Target, a putative phage terminase small subunit of the P27 family from Bacillales: MAHEYKPKNIRKKAAKDVFYTLANELEKVNKLNDKTYLIINNFALLEQIKLDLIDDIRARGVVELFKNGSQEMMRDNKSVDKVMNTIERQRRLLAELRLTPASEREIVGMVATVEESDEFEKY

Starting binder, a nanobody (VHH): QVQLQESGGGLVQAGGSLRLSCTTSGFTSSIFTMSWFRQAPGEEREFVGAIIPIIDITDYADSVKGRFTISRDNAKNTFYLQMNSLKTEDTAVYYCAALGRSGRYPDGTEYYWGQGTQVTVSS

Predicted structure:
């Protein structure tokens, strides 16, 4: 109430920057409160997790082939699936904030690459 | 029905270049991962490289780094493997493989394989 909203459990600068940008955009329209704080903190935490998953993909690779007996099997790095899940969760959280299109584009430009919205392709 | 179709294989002299294409259809959402593999006669199938389109990450086997590049054209639903400075060791059948959703299974992803295209590098 009297305390300034601050990122919680977020250590990466890139994720903190996303948090503060979201907080600033919400403050501009008087929408920064306890409920939206939880949303933007979760969004920023997901960004941190996504960055860690991307680091794991770069370190371990995207996919490998291995043999299981006489069968050749493909095994993906499970971090790829987790990145895709994180992107979807972030999209949902961003939608709940109901930011202006300009504010939303700013946030999309700050995060690790996200899939373009199908709504823009409906022209 | 999900389909992957490779094309662009052929005979090329050592030191030359060749571009393979992988045209995709039947996916209900963005492809999570597009990978290229190759198999020479009597050898196991070998990872060549992969792209995660939404975060634009590429990964390559050490044997092809600096010589091969994966790219995509979303308008044509096509991924490319540009192969430069080809060596006789690059002779193989090249396969594309994709992780994605087809709508066949609710919320499920599967790996799908193309039929392969022959690349022959002569000395």
């Amino acid at each position: 109430m009297a305390h300034e909203y601050k990122p919680k459990n977020i250590r990466k600068k890139a994720a903190k920057d996303v948090f503060y940008t979201l907080a600033n955009e919400l403050e501009k329209v008087n929408k920064l409160n306890d409920k939206t704080y939880l949303i933007i903190n979760n969004f920023a935490l997901l960004e941190q997790i996504k960055l860690d998953l991307i680091d794991d993909i770069r370190a371990r690779g995207v996919v490998e082939l291995f043999k299981n007996g006489s069968q050749e099997m493909m095994r993906d790095n499970k971090s790829v699936d987790k990145v895709m899940n994180t992107i979807e969760r972030q999209r949902r959280l961003l939608a709940e904030l109901r930011l202006t299109p300009a504010s939303e584009r700013e946030i999309v430009g700050m995060v690790a690459t996200v899939e373009e919205s199908d709504e823009f392709e409906k022209y | 029905q999900v389909q992957l179709q490779e094309s662009g294989g052929g005979l090329v002299q050592a030191g030359g270049s060749l571009r393979l294409s992988c045209t995709t259809s039947g996916f209900t959402s963005s492809i999570f991962t597009m990978s290229w593999f190759r198999q020479a006669p009597g050898e196991e199938r070998e990872f060549v490289g992969a792209i995660i389109p939404i975060i634009d990450i590429t990964d390559y086997a050490d044997s092809v780094k600096g010589r091969f590049t994966i790219s995509r054209d979303n308008a044509k639903n096509t991924f490319y493997l540009q192969m430069n400075s080809l060596k006789t060791e690059d002779t193989a059948v090249y396969y594309c493989a994709a992780l994605g959703r087809s709508g066949r299974y609710p919320d499920g992803t599967e790996y799908y394989w193309g039929q392969g295209t022959q690349v022959t590098v002569s000395s």

The site was largely hydrophobic. The binder's CDR1 and CDR2 lay against the target's helical residues I54, I57, V80, V83, M84 and I87 and its loop residue V62, while the framework and CDR3 reached target M74 and its surroundings. Polar target residues, including D76, D81 and N85, bordered this patch.

All structures and binding outcomes here were predicted by computer, and none came from an assay. Residues are numbered sequentially along each chain, without an antibody numbering scheme. Edits were always to the binder, and each step was built on and compared with the template, the best design up to that point.

## Step 1: positions 52 and 54

I52W+I54E ranked worse than the starting design and was dropped. In CDR2, I52 had packed against target I57, V62 and V80, and binder I54 against target M84, I87 and V114. The variant could not be placed reliably, so a poor fit of the bulky ring or the charge on these nonpolar surfaces was only an inference.

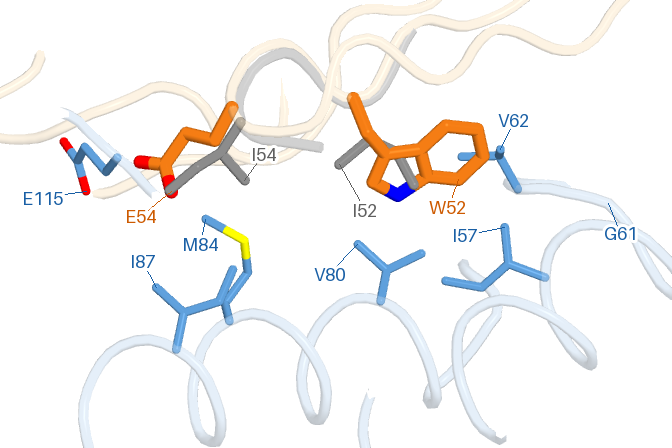
I52W+I54E laid onto the template's pose near target V62, V80, M84 and I87, with old side chains gray, new ones orange and target residues blue. Throughout, dashed lines are the polar contacts of just the one model drawn; the text counts only contacts that most of the models share.

## Step 2: position 52

I52D was predicted to be severely damaging and was discarded. Again, no dependable binding pose emerged. This single edit showed that position 52 was sensitive, plausibly because a carboxylate among target I57, V62 and V80 would give up water without finding a polar partner.

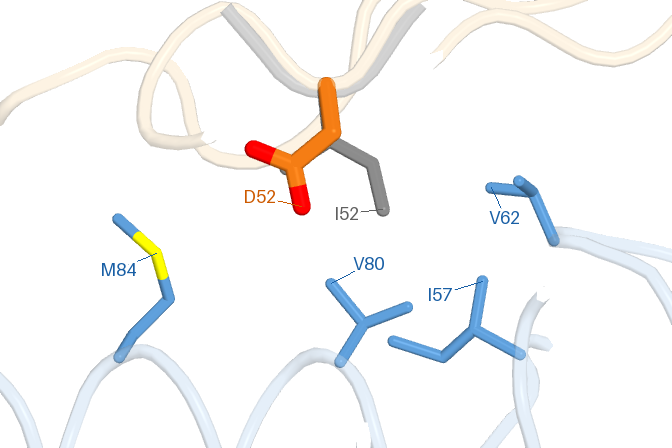
I52D laid onto the template's pose, with target I57, V62, V80 and M84.

## Step 3: positions 52 and 55

I52T+I55Y underperformed badly in silico, leaving the template unchanged. Binder I55 had rested on target I54, V83 and T113. The variant's placement was uncertain, and either the smaller, more polar threonine or the larger tyrosine could have spoiled the fit of CDR2.

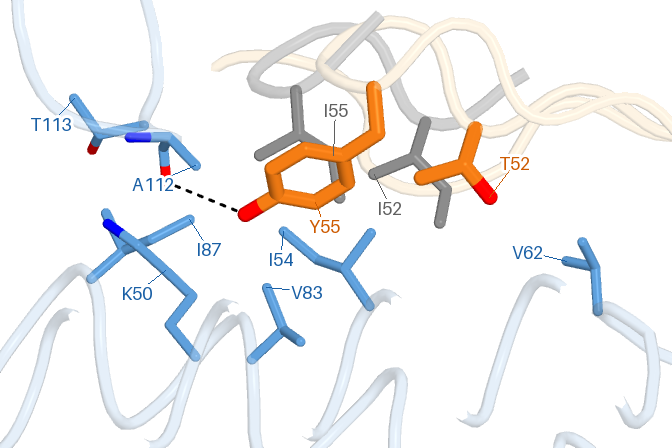
I52T+I55Y with target I54, V62, V83 and T113.

## Step 4: position 33

T33M was predicted to strengthen binding greatly and became the template. In CDR1, threonine had touched only target V62, whereas methionine reached both V62 and V80. The binder shifted, bringing its F32 onto target V80 and V83 and its F47 onto target V62. Some contacts were lost, including the salt bridge from binder E44 to target K67. The longer, flexible side chain probably seated CDR1 more fully on the hydrophobic patch.

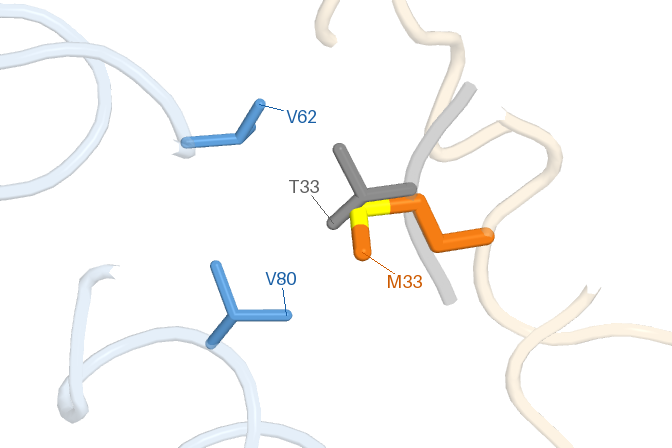
T33M with target V62 and V80.

## Step 5: positions 52 and 107

I52A+D107W was expected to give a weaker binder and was not kept. Alanine lost the contact with target V80, and neither residue at CDR3 position 107 held a steady contact. As the pose moved, binder I54 lost its packing on target I87 and its backbone hydrogen bond with target V114. This suggested a loosened CDR2, although the edits were not separated.

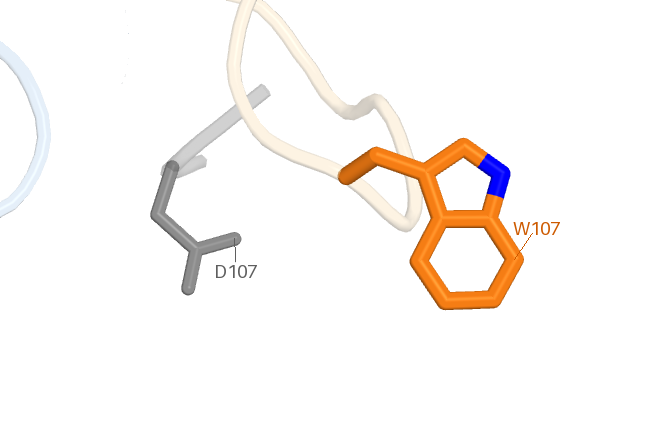
D107W with the old binder laid onto the new pose and no target residue near enough to draw.

## Step 6: positions 99 and 109

L99K+T109S outperformed the template in silico and was carried forward. Both original CDR3 residues had leaned on target M84. Lysine instead formed salt bridges with target D76 and D81, while serine only grazed D81. Matching a positive charge to this acidic edge was a likely benefit, but the gain belonged to the pair.

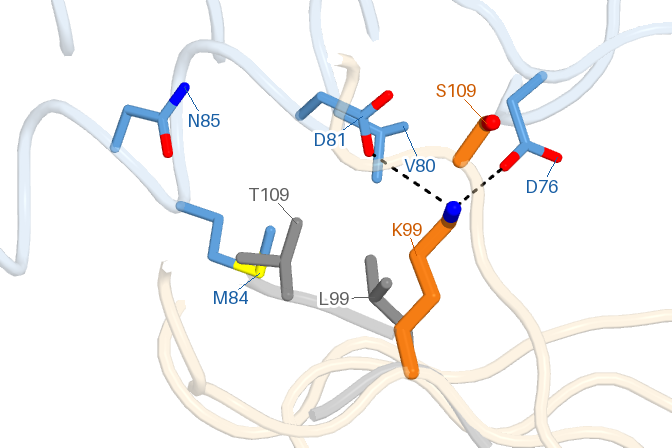
L99K+T109S with target D76, D81 and M84.

## Step 7: positions 57 and 101

I57M+R101L ranked worse and was set aside. Methionine kept the contacts with target I57 and R58 and added G61. Leucine removed a positive charge from near target R91 and met target M84. These changes looked favorable locally, but the pose shifted and binder I52, I54 and I55 lost target V80, I87 and V83, respectively, which may have outweighed them.

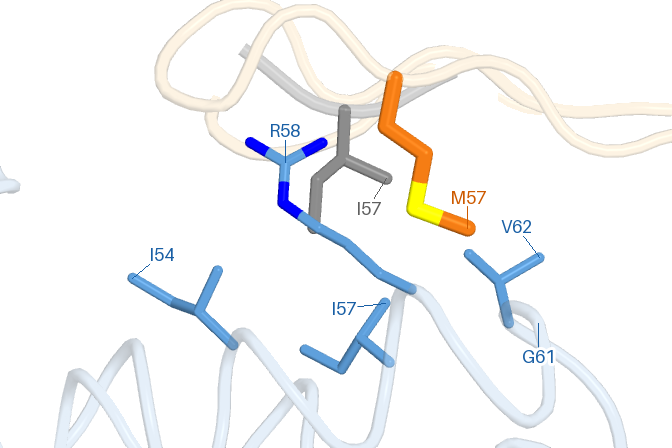
I57M with target I57, R58 and G61.

## Step 8: positions 32 and 102

F32L+S102D was predicted to weaken binding, so the template stood. The CDR1 phenylalanine had spanned target V80, V83 and M84, but leucine reached only M84. In the altered pose, binder M33 also lost target V80. CDR3 position 102 had no lasting contact before or after, making the missing ring the likelier cause.

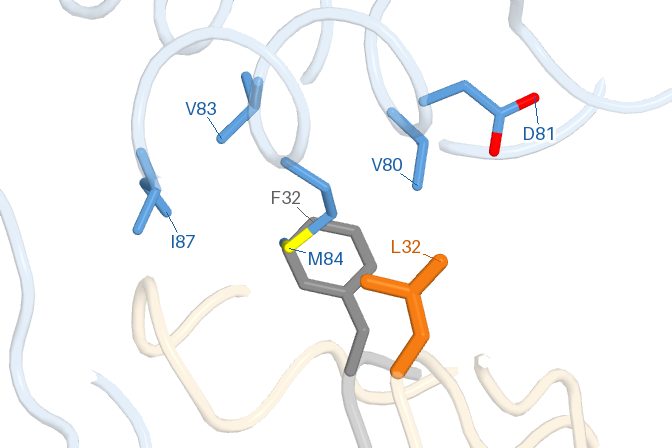
F32L with target V80, V83 and M84.

## Step 9: positions 100 and 111

G100V+Y111T was predicted to be advantageous, and both CDR3 edits entered the template. The local contacts did not explain this: valine, like glycine, only brushed target M84, and threonine gave up the tyrosine's hydrogen bond and packing with target D76. The benefit may have been indirect, since binder R72 gained a hydrogen bond to target Y123, and binder Y80 and R101 settled against target F120 and E88, respectively.

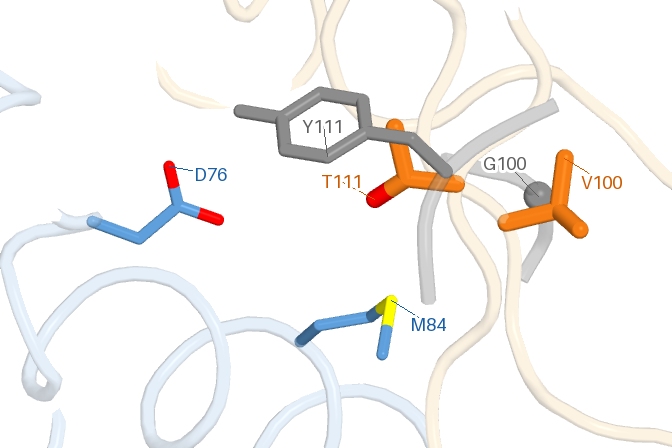
G100V+Y111T with target D76 and M84.

## Step 10: positions 33 and 55

M33T+I55A ranked far worse and was dropped. Threonine made only marginal contact with target V62 and V80, where methionine had packed. Alanine kept target I54 and the backbone hydrogen bond to target R58, but no longer reached V83. Given step 4, undoing the methionine probably accounted for much of the decline.

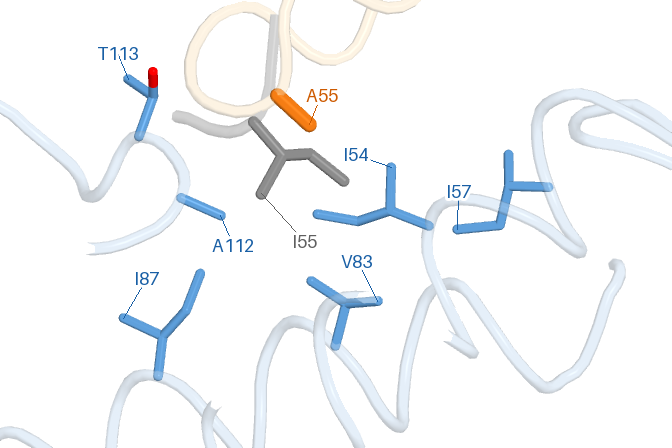
I55A with target I54, V83 and T113.

## Step 11: positions 101 and 109

R101F+S109A underperformed in silico and was not retained. Phenylalanine lay on target M84 and E88 as arginine had, without placing a like charge near target R92. Alanine traded the serine's hydrogen bond to target D81 for contact with M84, and binder I51, P53 and T58 lost target Y123. This polar edge may have suited polar side chains better, though neither edit was tested alone.

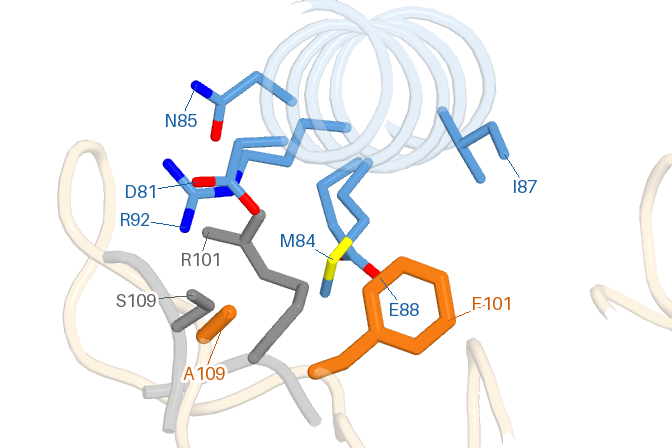
R101F+S109A with target D81, M84, E88 and R92.

## Step 12: positions 50 and 58

A50V+T58I was expected to make a much weaker binder and was discarded. In CDR2, valine pressed more fully on target V62 than alanine had, while isoleucine lost the threonine's contact with target Y123. The binder moved, and its F32, M33 and F47 lost target V83, V80 and V62, respectively. Added bulk may have displaced neighbors that already fitted well.

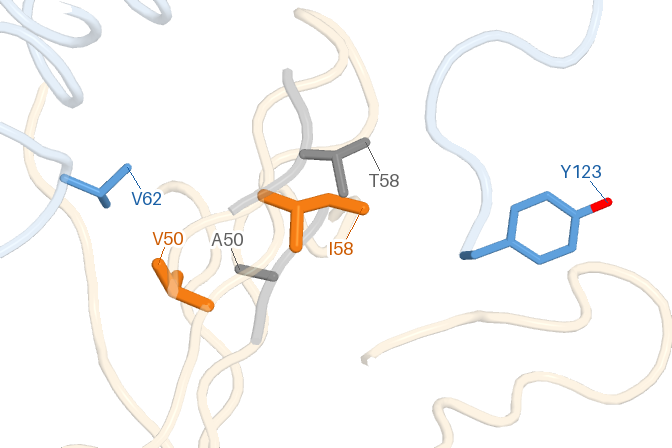
A50V+T58I with target V62 and Y123.

## Step 13: positions 32 and 57

F32Y+I57L was predicted to weaken binding sharply, and the template was kept. Tyrosine gained a hydrogen bond to target D81 but lost V83, while leucine retained target I57 and R58. Binder M33 also lost target V80, and binder P53 lost target Y123. Even these conservative changes appeared to disturb the packing more than a new hydrogen bond could repay.

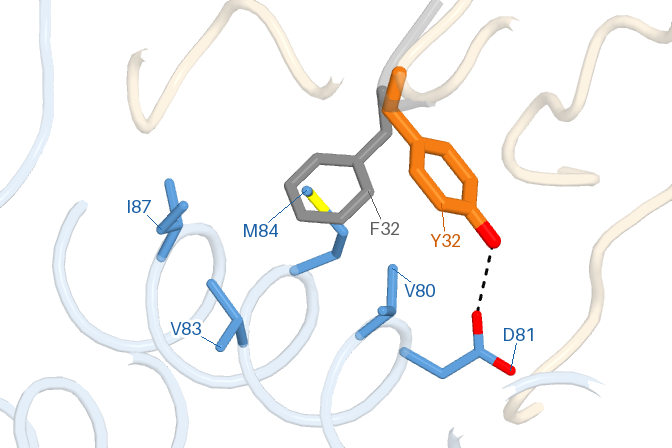
F32Y with target V80, D81, V83 and M84.

## Step 14: positions 55 and 107

I55V+D107L was predicted to be tolerated, ranking about level with the template without replacing it. Valine kept target I54 and the backbone bond to R58 but lost V83. Binder D107 had by now acquired contacts with target N85 and a salt bridge with target R89, and leucine held none of them. The lost contacts seemed to matter little, unless the edits offset each other.

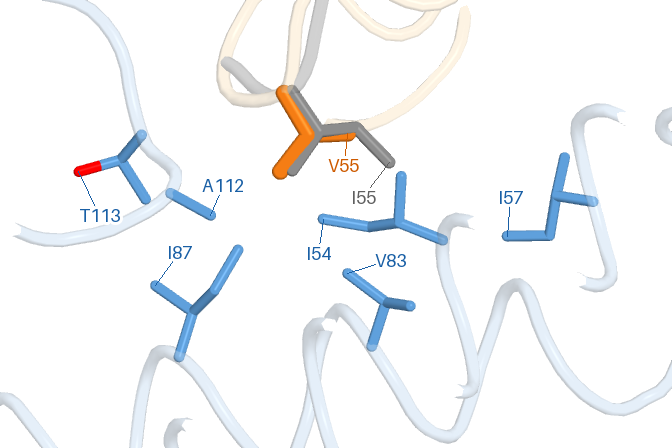
I55V with target I54, V83 and I87.

## Step 15: positions 32 and 52

F32L+I52M ranked far worse and was set aside. As in step 8, leucine retained target M84 but lost V80 and V83. Methionine kept target V80 and added M84, yet the pose shifted, taking binder I51 and P53 off target Y123 and binder I54 off target I87. A longer chain at 52 apparently could not make up for the ring, and may have added its own cost.

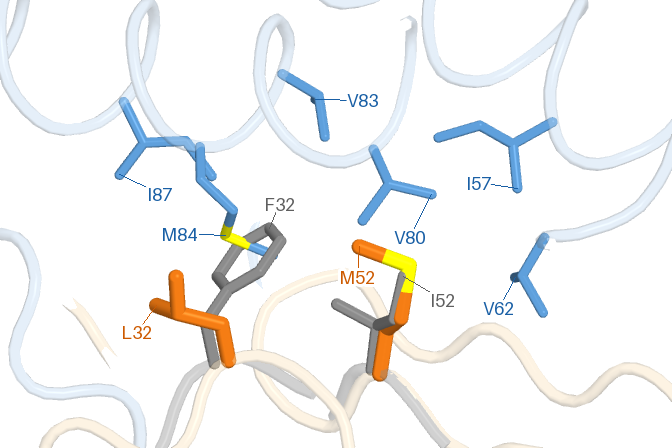
F32L+I52M with target V80, V83, M84 and I87.

## Step 16: positions 54 and 59

I54Y+D59L was predicted to be damaging and was not adopted. Tyrosine preserved the contacts with target I87, T113 and V114. Leucine still touched target G61 but lost the aspartate's packing on target V62 and its hydrogen bond to that residue's backbone. A nonpolar side chain cannot make that bond, which offered one explanation, although CDR2 also lost contacts with target R58 and Y123.

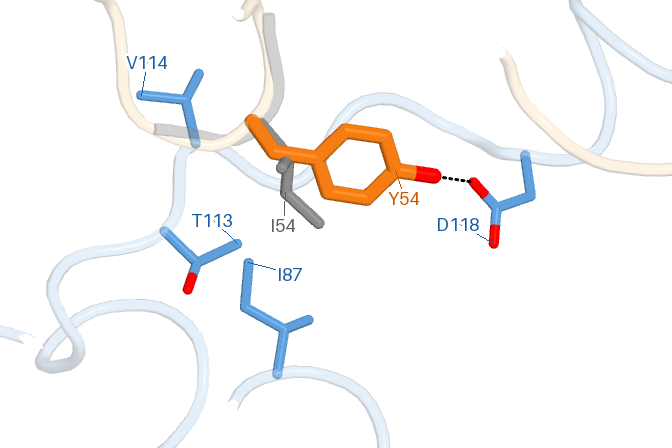
I54Y with target I87, T113 and V114.

## Step 17: position 107

D107G ranked about the same as the template, which stayed in place. Glycine kept the backbone hydrogen bond to target N85 while losing the packing there and the salt bridge with target R89. Together with step 14, this suggested that the aspartate side chain added little, as is common for salt bridges exposed to water.

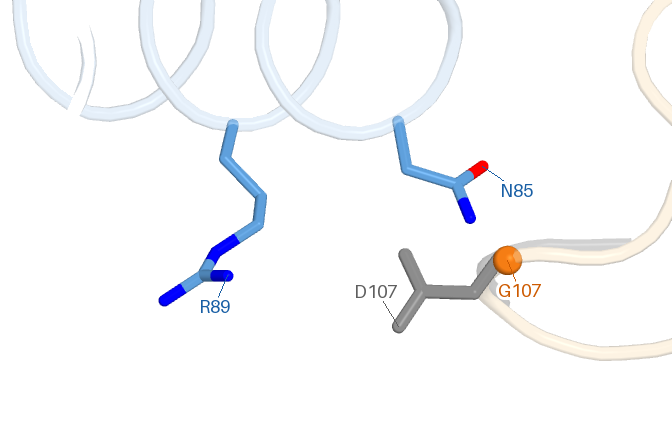
D107G with target N85 and R89.

## The resulting design and the target's preferences

The best design came from step 9. It carried T33M+L99K+G100V+T109S+Y111T and ranked far better than the start, with a confidently predicted interface.

Its sequence: QVQLQESGGGLVQAGGSLRLSCTTSGFTSSIFMMSWFRQAPGEEREFVGAIIPIIDITDYADSVKGRFTISRDNAKNTFYLQMNSLKTEDTAVYYCAAKVRSGRYPDGSETYWGQGTQVTVSS

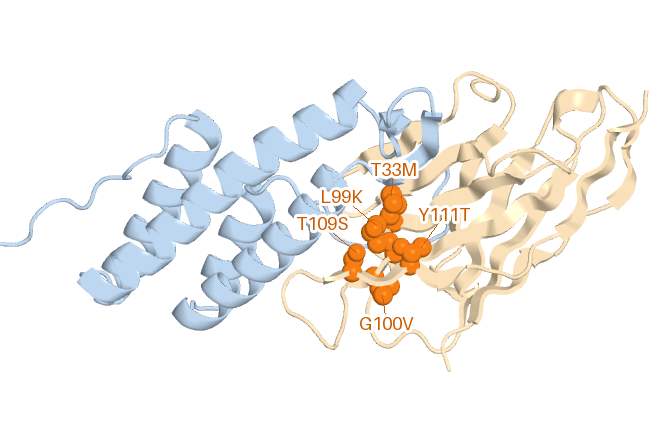
The whole final complex, with the target pale blue, the binder pale orange and side chains that differ from the start as orange spheres.

Above all, the predictions favored close nonpolar packing on target V62, V80, V83 and M84. In the binder, that meant methionine at 33, the only gain traced to a single edit, along with phenylalanine at 32 and isoleucine at 52. Branched aliphatic residues at binder 54, 55 and 57 extended the patch, with valine appearing acceptable at 55.

Around this core, the favored binder offered polar partners: lysine at 99 for target D76 and D81, serine at 109 for target D81, and aspartate at 59 for the backbone of target V62. Its CDR2 and framework also held the target's tail from F120 to Y123. Support for these features, and for binder V100 and T111, came only from combined edits. Position 107 was permissive.

The predictions argued against aspartate at binder 52 and against a return to threonine at 33. Combinations that replaced binder F32 or I52, enlarged positions 50 and 58, or removed the hydrogen-bonding groups at 59 or 109 also ranked worse. An extra local contact was generally a poor trade when the core packing loosened along with it.